# An antibody Fv against a Desulfonatronospira anti-sigma factor antagonist

The binder covered a stretch of β-strands and adjoining loops on an anti-sigma factor antagonist from Desulfonatronospira, a surface where charged side chains surround a small hydrophobic patch. All structures and binding outcomes here came from computational prediction, and none was measured in an experiment.

Target sequence: MERVHIEDKGNMLIVDISREMTMEIVDDLKKEFEDLFSRPWQVMALDLSGVAFMDSAGIGFVTALNNRSLQEGRKFCLLNPSEQVIKTLKLVNLWDLFATYPSLEEISRSLNLEQS

Starting antibody Fv: VH: DVQLQESGPSLVKPSQTLSLTCSVTGDSITSRRWSWIRKFPGNRLEYMGFVFYLGDTEYNPSLKSRISITRDTSKNQYYLDLNSVTTEDTATYYCANRFFEYWGQGTLVTVSA VL: DIVLTQSPATLSVTPGNSVSLSCRASQSVKDDLHWYQQKSHESPRLLIKYVSELVSGIPSRFSGSGSGTDFTLSINSVETEDFGMYFCQQDQFEPPTFGGGTKLEIK

Predicted starting complex, target first:
Amino acid sequence: MERVHIEDKGNMLIVDISREMTMEIVDDLKKEFEDLFSRPWQVMALDLSGVAFMDSAGIGFVTALNNRSLQEGRKFCLLNPSEQVIKTLKLVNLWDLFATYPSLEEISRSLNLEQS
Amino acid sequence: DVQLQESGPSLVKPSQTLSLTCSVTGDSITSRRWSWIRKFPGNRLEYMGFVFYLGDTEYNPSLKSRISITRDTSKNQYYLDLNSVTTEDTATYYCANRFFEYWGQGTLVTVSA
Amino acid sequence: DIVLTQSPATLSVTPGNSVSLSCRASQSVKDDLHWYQQKSHESPRLLIKYVSELVSGIPSRFSGSGSGTDFTLSINSVETEDFGMYFCQQDQFEPPTFGGGTKLEIK
């Protein structure tokens, strides 16, 4: 089952995770993401618009991505999180942990990724 | 509000390429993932493919590399090309976003000799 | 590809009565099942996402239920504007697929 789509355009990595983020699948996601952290990006934008449900393992995974990015001096943000993801993160008081944007344009402006 | 509008020819001859344009207003096409869907006579809907934020594409395997989805960010448009059409490609073609929340009006394309 | 089988193909109902429309998947799509309405000469309109999440602006007489392979769209007290085609759609497996539709018509 494919869960991850990656667009790697140099400085930005846009990662689409679809369907569910649960204990059942988090180990597979960790394996896929280890390769991504070997790449030379400065911004990871995680698109969670296709995620219908997250349990505590899924929440922990996204939090770990955020923490690891910070530890490596990189930036991490959520792109278009679904209403259910927003609700879940708010319920566990983690919503304010993440930078969240509605578009790539907003990510570029907010993170000062000026190209010219 | 996001709005989508399909445009292109309503009649295409067999063996030619069907080419359609989706014009997007109210949002930048780089802000979402965008798709093409078609509805055949008899009300069968078929997902055709979509384009990701930076231009990557995924296609329905049923279209066997006949399909190409491209875009022009300066015009805020994305495009469908369907090669080697037959009468079985007669359908109403819709543009939509990835999760099919926003749809264009649809455009009927007839493939006929 | 995941086949979604909708039944009945046509459902005749008198306004004010309630109806249920069935969608059955050829294998489990978990909760990645969505419902659309399409009236004559209009584009499809998303009603319900993820089985039971009513989209903003859709009347509360619409509701969805089910999981896995069996799903139901319910319309409580059908109104005249509800007549048209109804489609289910899954996005658990590539490619996304739609059901064959149920036509809701006036009895």

Residues are numbered sequentially along each chain, not by an antibody scheme. At the start, heavy-chain CDR-H2 lay along the target strand bearing H5 and E7 and reached the patch formed by I14, L79 and L104. CDR-H1 met the target's acidic D16 and D47, while the light chain faced its N-terminus and the loop around R19.

## CDR-H2 and the light-chain rim

The first design combined heavy-chain S28V, Y53F and D56N with light-chain F93R. Y53 had rested on the hydrophobic patch and hydrogen-bonded to target D47 and N80, D56 had lain against E7, S28 had grazed E105, and F93 had covered M1. It ranked far lower than the start and had no reliable pose. Losing the tyrosine hydroxyl may have mattered, though that change was not tested alone.

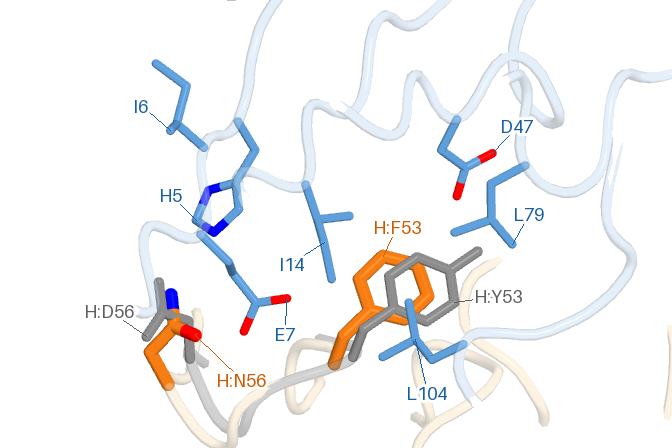
Heavy-chain Y53F and D56N, laid onto the earlier pose near target E7, I14 and D47, with old side chains gray, new ones orange and target residues blue. In every panel, a dashed line is a polar contact in that particular model; a bond that most other predictions lack is treated as absent in the text.

Heavy-chain L54F came next, with light-chain D32N and Q92M. L54 had nestled among target E7, K9, I14 and L104, Q92 had lain against R19, and D32 had just reached that arginine. Predicted affinity was far lower, and the binder could not be placed with confidence. A rigid ring may have fitted poorly in the leucine's space.

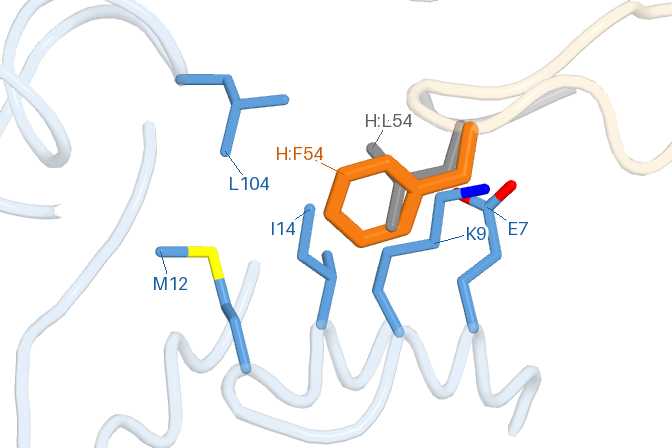
Heavy-chain L54F among target E7, K9, M12, I14 and L104.

Light-chain K30Y, D32N, E53T and E94Y removed charges along the rim. K30 had formed a salt bridge with target E20 while sitting near R3, E53 had been close to E83, and D32 and E94 had brushed R19. This design was predicted to bind far worse, with no dependable pose to show why.

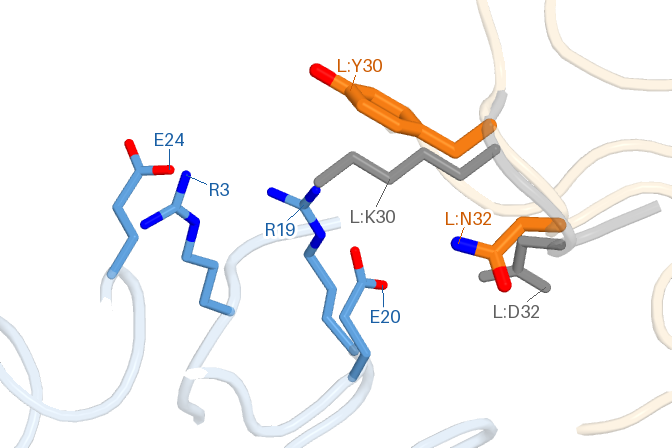
Light-chain K30Y and D32N near target R3, R19, E20 and E24.

## The target's acidic pair

Heavy-chain R33 had formed salt bridges with target D16 and D47 and a hydrogen bond with S49. R33Q was tried with heavy-chain T30N, at the edge of L104, and light-chain K30Y, at the E20 salt bridge. Predicted affinity was about the same, and the start was retained. Q33 hydrogen-bonded to D16 and Y30 made no steady contact. Heavy-chain R98 gained a salt bridge to D16, which may have compensated for the missing charge.

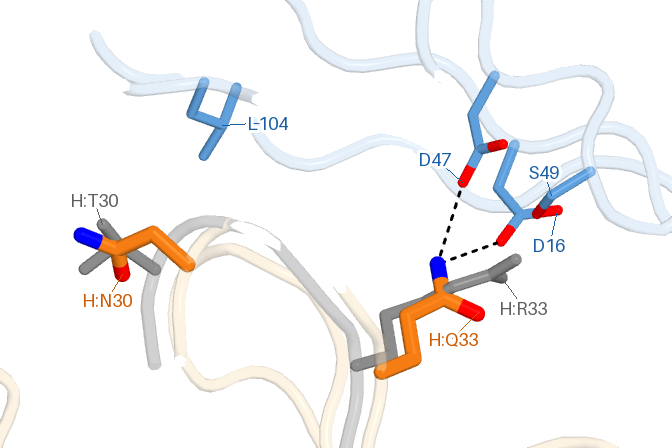
Heavy-chain R33Q and T30N with target D16, D47, S49 and L104.

Heavy-chain R33K changed the same arginine, alongside heavy-chain F99T and light-chain K30I and E94A. F99 had lain over target S49 and G50, K30 had paired with E20, and E94 had skimmed R19. The design ranked level with the start and was not adopted. K33 preserved the salt bridges and the S49 hydrogen bond, while T99 lost touch with the target. New light-chain packing, including I30 on target F53, may have offset that loss.

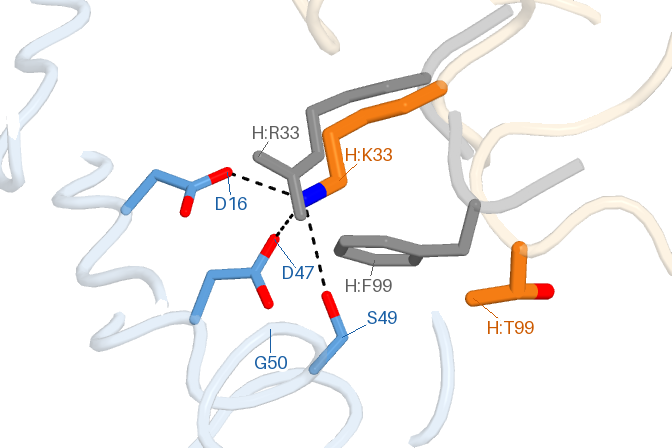
Heavy-chain R33K and F99T with target D16, D47, S49 and G50.

## The hydrophobic patch and its neighbors

Heavy-chain Y53F and L54I altered both residues resting on target I14 and L104, and light-chain K49R changed a framework residue that scarcely reached E83. The set was predicted to impair binding severely and gave no trustworthy pose. Both designs containing Y53F had now fallen sharply, consistent with a need for the hydroxyl, although isoleucine's branching could also have interfered.

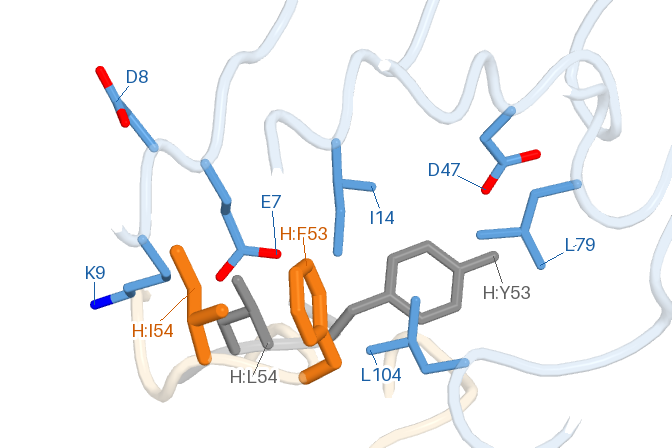
Heavy-chain Y53F and L54I, laid onto the earlier pose near target E7, I14, D47 and L79.

Heavy-chain S31N and D56S were paired with light-chain Y50W and V51A. S31 had made a backbone hydrogen bond with target N80, D56 had pressed its negative charge against E7, Y50 had touched A52, and V51 had no steady contact. Predicted affinity was higher, and all four mutations were carried forward. S56 hydrogen-bonded to H5 and E7, N31 engaged S103 and E105, and W50 stayed on A52. Replacing charge repulsion with hydrogen bonds plausibly helped, but the credit belonged to the set.

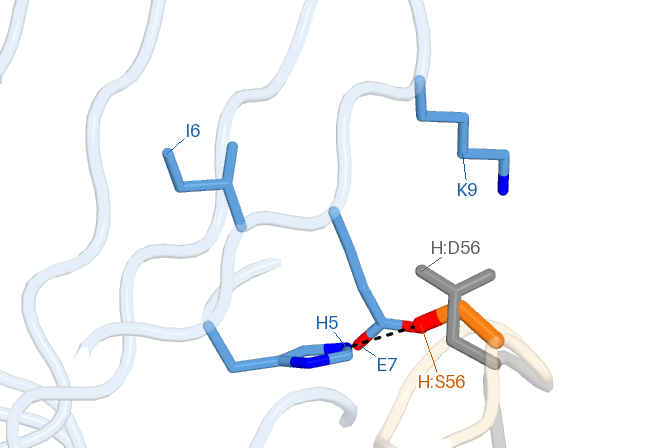
Heavy-chain D56S beside target H5, I6, E7 and K9.

On this background came heavy-chain N31F, F52N and L54W with light-chain E94W. N31 had hydrogen-bonded to target E105, F52 had covered H5, E7 and D16, L54 had sat against K9 and I14, and E94 had leaned on R3. The design ranked far below the best design so far, and its placement was uncertain. The large new rings may have crowded the interface.

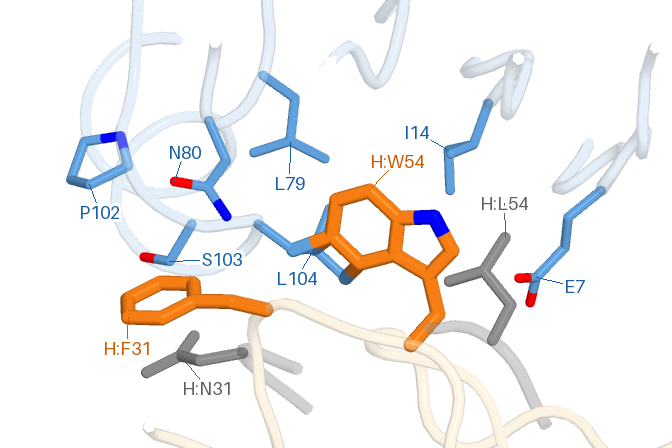
Heavy-chain L54W and N31F near target E7, I14, S103 and L104.

Heavy-chain N31T, G55D and R98N followed. N31 had held target S103 and E105, G55 had made a backbone hydrogen bond with E7, and R98 had sat near the like-charged R3. Together they were predicted to diminish binding greatly, and no convincing pose emerged. Aspartate at 55 may have restored repulsion with E7 or strained a turn suited to glycine.

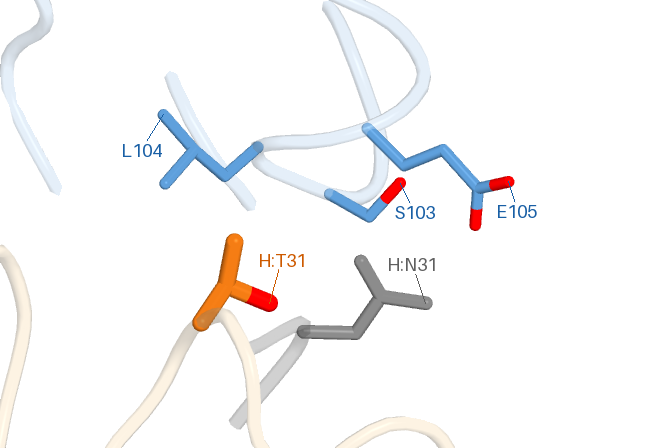
Heavy-chain N31T, laid onto the earlier pose beside target S103, L104 and E105.

## The target's N-terminus and central face

Light-chain D91S and F93Y were combined with heavy-chain R32Q. D91 had formed a salt bridge and a backbone hydrogen bond with target R3, F93 had rested on M1, and R32 had no lasting contact. This design was predicted to bind better and became the best design so far. S91 kept the backbone bond, while Y93 and Q32 made no steady contact. These local changes did not explain the gain, but heavy-chain R98 formed a salt bridge with D16, which may have contributed.

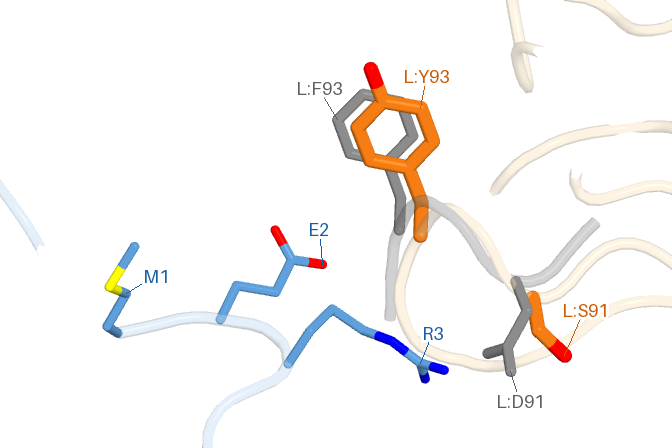
Light-chain D91S and F93Y near target M1, E2 and R3.

The next design carried heavy-chain R33Y and F99N with light-chain W50R. R33 had paired with target D16 and D47, F99 had covered S49 and G50, and W50 had touched A52. Predicted affinity was much lower, with no reliable pose. Because glutamine and lysine had been tolerated at 33 in earlier combinations, tyrosine's bulk or the accompanying mutations seemed likelier causes than the loss of arginine itself.

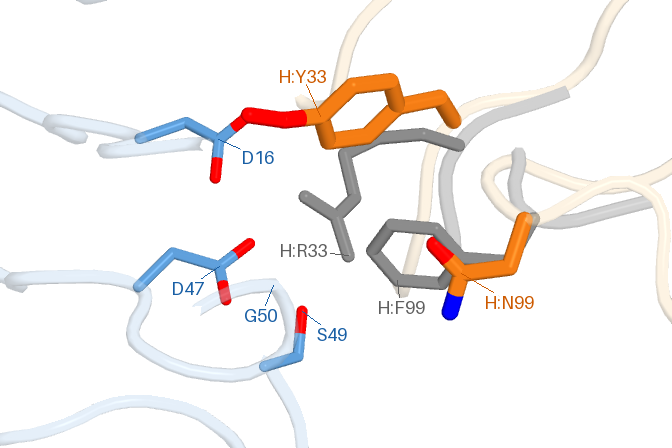
Heavy-chain R33Y and F99N with target D16, D47, S49 and G50.

Light-chain S91T and E94Q changed residues that had held target R3, through a backbone hydrogen bond and a salt bridge respectively. Heavy-chain S28T, on the fringe of E105, accompanied them. The design ranked far lower. Neither T91 nor Q94 kept a steady contact, and heavy-chain Y53 lost its hydrogen bond to N80. Releasing R3 with little in exchange was a possible cause.

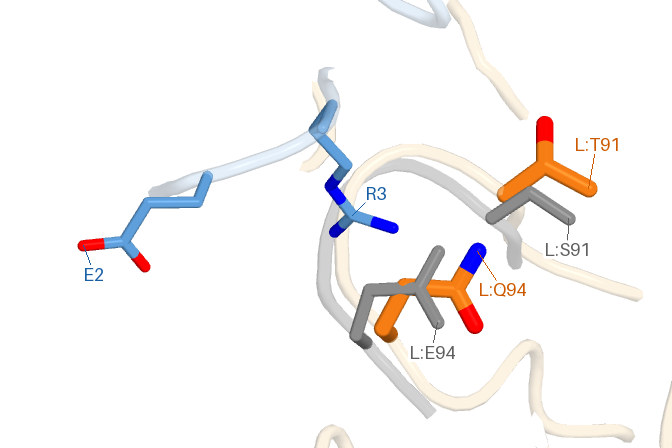
Light-chain E94Q and S91T near target E2 and R3.

## CDR-H1 and the strand edge

Heavy-chain N31Y and E58N were tried with light-chain E94H. The original residues had hydrogen-bonded to target E105, hydrogen-bonded to H5 and paired with R3, respectively. The combination was predicted to impair binding heavily, and the binder found no dependable position. Disturbing polar contacts across the whole interface may have been too much at once.

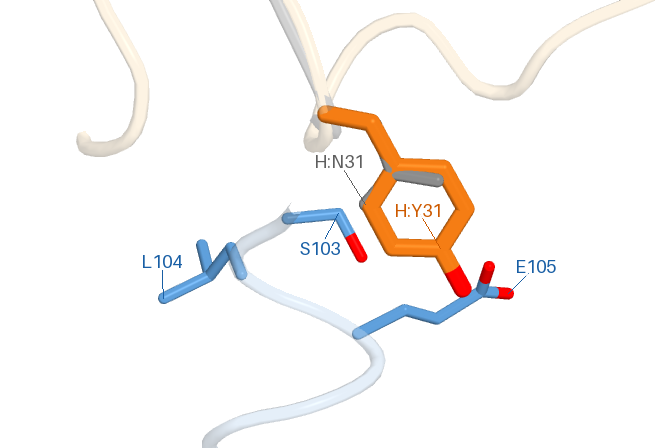
Heavy-chain N31Y, laid onto the earlier pose beside target S103, L104 and E105.

Another design joined heavy-chain N31M and S56G to light-chain K30T. N31 had bonded to target E105, S56 to H5 and E7, and K30 had paired with E20. Predicted affinity was far lower and the pose remained unresolved. Methionine and glycine could not supply the side-chain hydrogen bonds of the residues they replaced, which may have contributed.

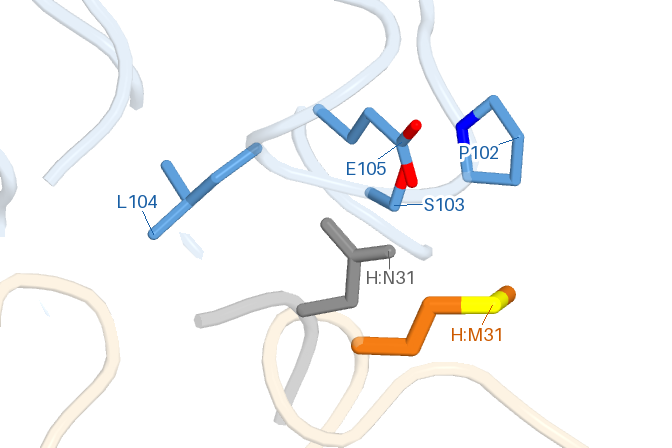
Heavy-chain N31M near target P102, S103, L104 and E105.

Heavy-chain R33K, G55D and E58I acted where R33 had engaged target D16, D47 and S49, G55 had bonded to E7, and E58 to H5. This design was predicted to bind much worse. K33 kept the salt bridges but not the S49 bond, D55 kept the backbone bond, and I58 touched H5 without hydrogen bonding. Since R33K had been tolerated before, suspicion fell more on the lost H5 bond and on G55D, which had also appeared in an earlier steep drop.

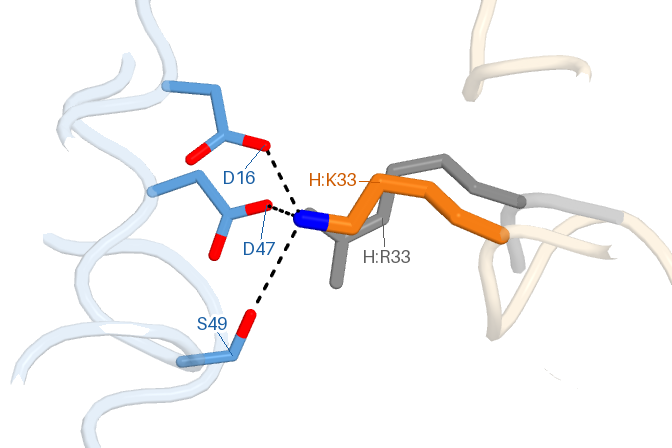
Heavy-chain R33K with target D16, D47 and S49.

Heavy-chain N31S, Q32I and L54F were then combined with light-chain Q92M. N31 had engaged target S103 and E105, L54 had fitted against E7, K9 and I14, Q92 had grazed R3 and E20, and Q32 had no steady contact. The design ranked far lower and could not be positioned reliably. This again suggested that position 54 disfavored a ring, although L54F had come with Q92M both times.

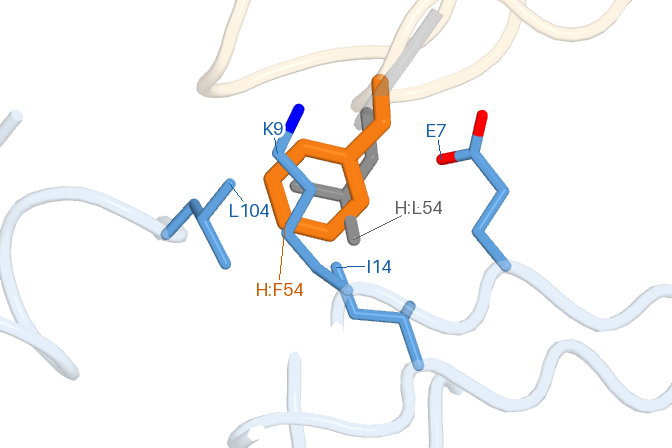
Heavy-chain L54F among target E7, K9, I14 and L104.

## Heavy-chain 52 and light-chain 94

Heavy-chain F52G was introduced with light-chain V55M and E94Y. F52 had covered target H5, E7 and D16, E94 had formed a salt bridge with R3, and V55 had no steady contact. The mutations were predicted to boost binding, and all were kept. The pose shifted, leaving G52 barely in reach of E7, Y94 barely in reach of E2, and M55 still without a steady contact. Heavy-chain R33 gave up D47 and packed against H5, while heavy-chain T30 and N31 engaged L104. Removing the ring may have let the binder settle differently.

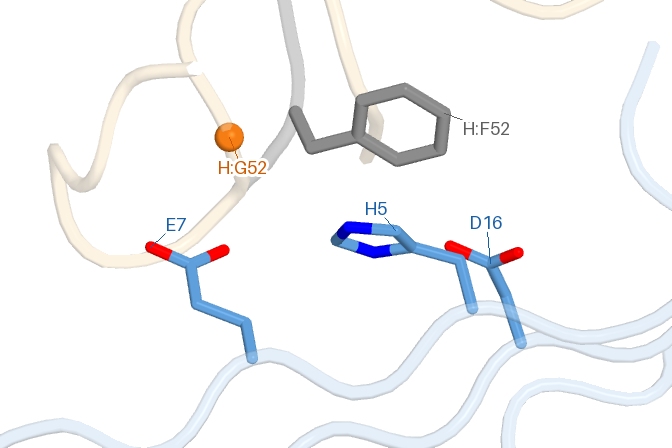
Heavy-chain F52G near target H5, E7 and D16.

Heavy-chain G52F and light-chain Y94E reversed two of those changes, at residues only lightly touching target E7 and E2. Light-chain E53T was added where E53 had been forming a salt bridge with R19. The design ranked lower and was set aside. The pose moved again: F52 returned to H5, E7 and D16, E94 sat near the like-charged E2, and T53 only grazed Q84. The new contacts with L104 disappeared. The result fitted a preference for the glycine-containing arrangement, though the lost R19 salt bridge could also have mattered.

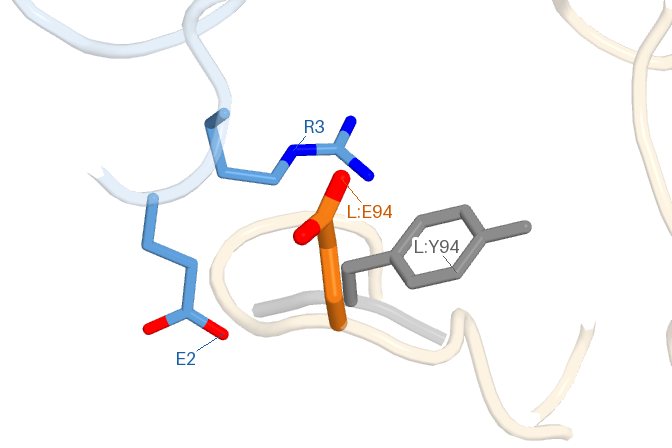
Light-chain Y94E near target E2 and R3, with the old binder laid onto the new pose.

## What the predictions favored

The best design overall was the one that introduced heavy-chain F52G. It ranked far higher than the start and had a confidently predicted interface. It carried heavy-chain S31N, R32Q, F52G and D56S, and light-chain Y50W, V51A, V55M, D91S, F93Y and E94Y.

Final antibody Fv: VH: DVQLQESGPSLVKPSQTLSLTCSVTGDSITNQRWSWIRKFPGNRLEYMGFVGYLGSTEYNPSLKSRISITRDTSKNQYYLDLNSVTTEDTATYYCANRFFEYWGQGTLVTVSA VL: DIVLTQSPATLSVTPGNSVSLSCRASQSVKDDLHWYQQKSHESPRLLIKWASELMSGIPSRFSGSGSGTDFTLSINSVETEDFGMYFCQQSQYYPPTFGGGTKLEIK

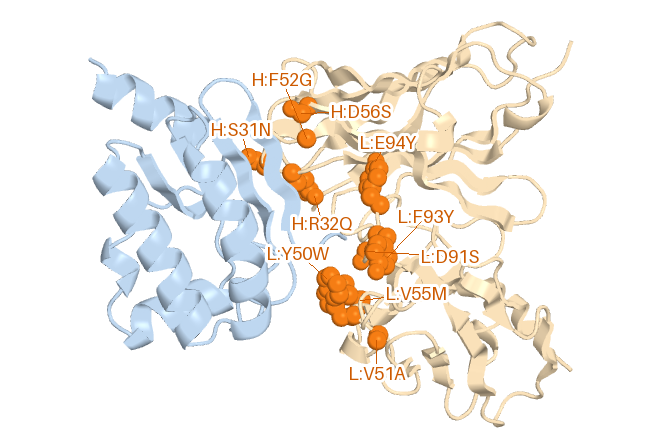
The final complex, with the target pale blue, the binder pale orange and side chains that differ from the start as orange spheres.

No mutation was tested alone, so these preferences are inferences from combinations. The predictions favored a CDR-H2 whose backbone hydrogen-bonded along target E7 and K9. Heavy-chain Y53 supplied a ring for I14 and L79 and a hydrogen bond to D47, while L54 supplied an aliphatic side chain for M12, I14 and L104. Around them, the favored heavy-chain residues were glycine at 52 and 55, a small neutral hydrogen-bonding residue at 56, glutamate at 58 for H5, and asparagine at 31 for the backbone near L104.

Complementary charges completed the modelled interface. Heavy-chain R33 and R98 served the target's acidic D16, with R98 also reaching D47. Light-chain D31, D32 and E53 met the basic patch of R3 and R19. Aromatic heavy-chain F99 and light-chain W50 covered the loop around S18.

The predictions argued against removing the heavy-chain Y53 hydroxyl, putting rings at heavy-chain 31 or 54, placing aspartate beside target E7, and stripping several polar contacts without gaining others.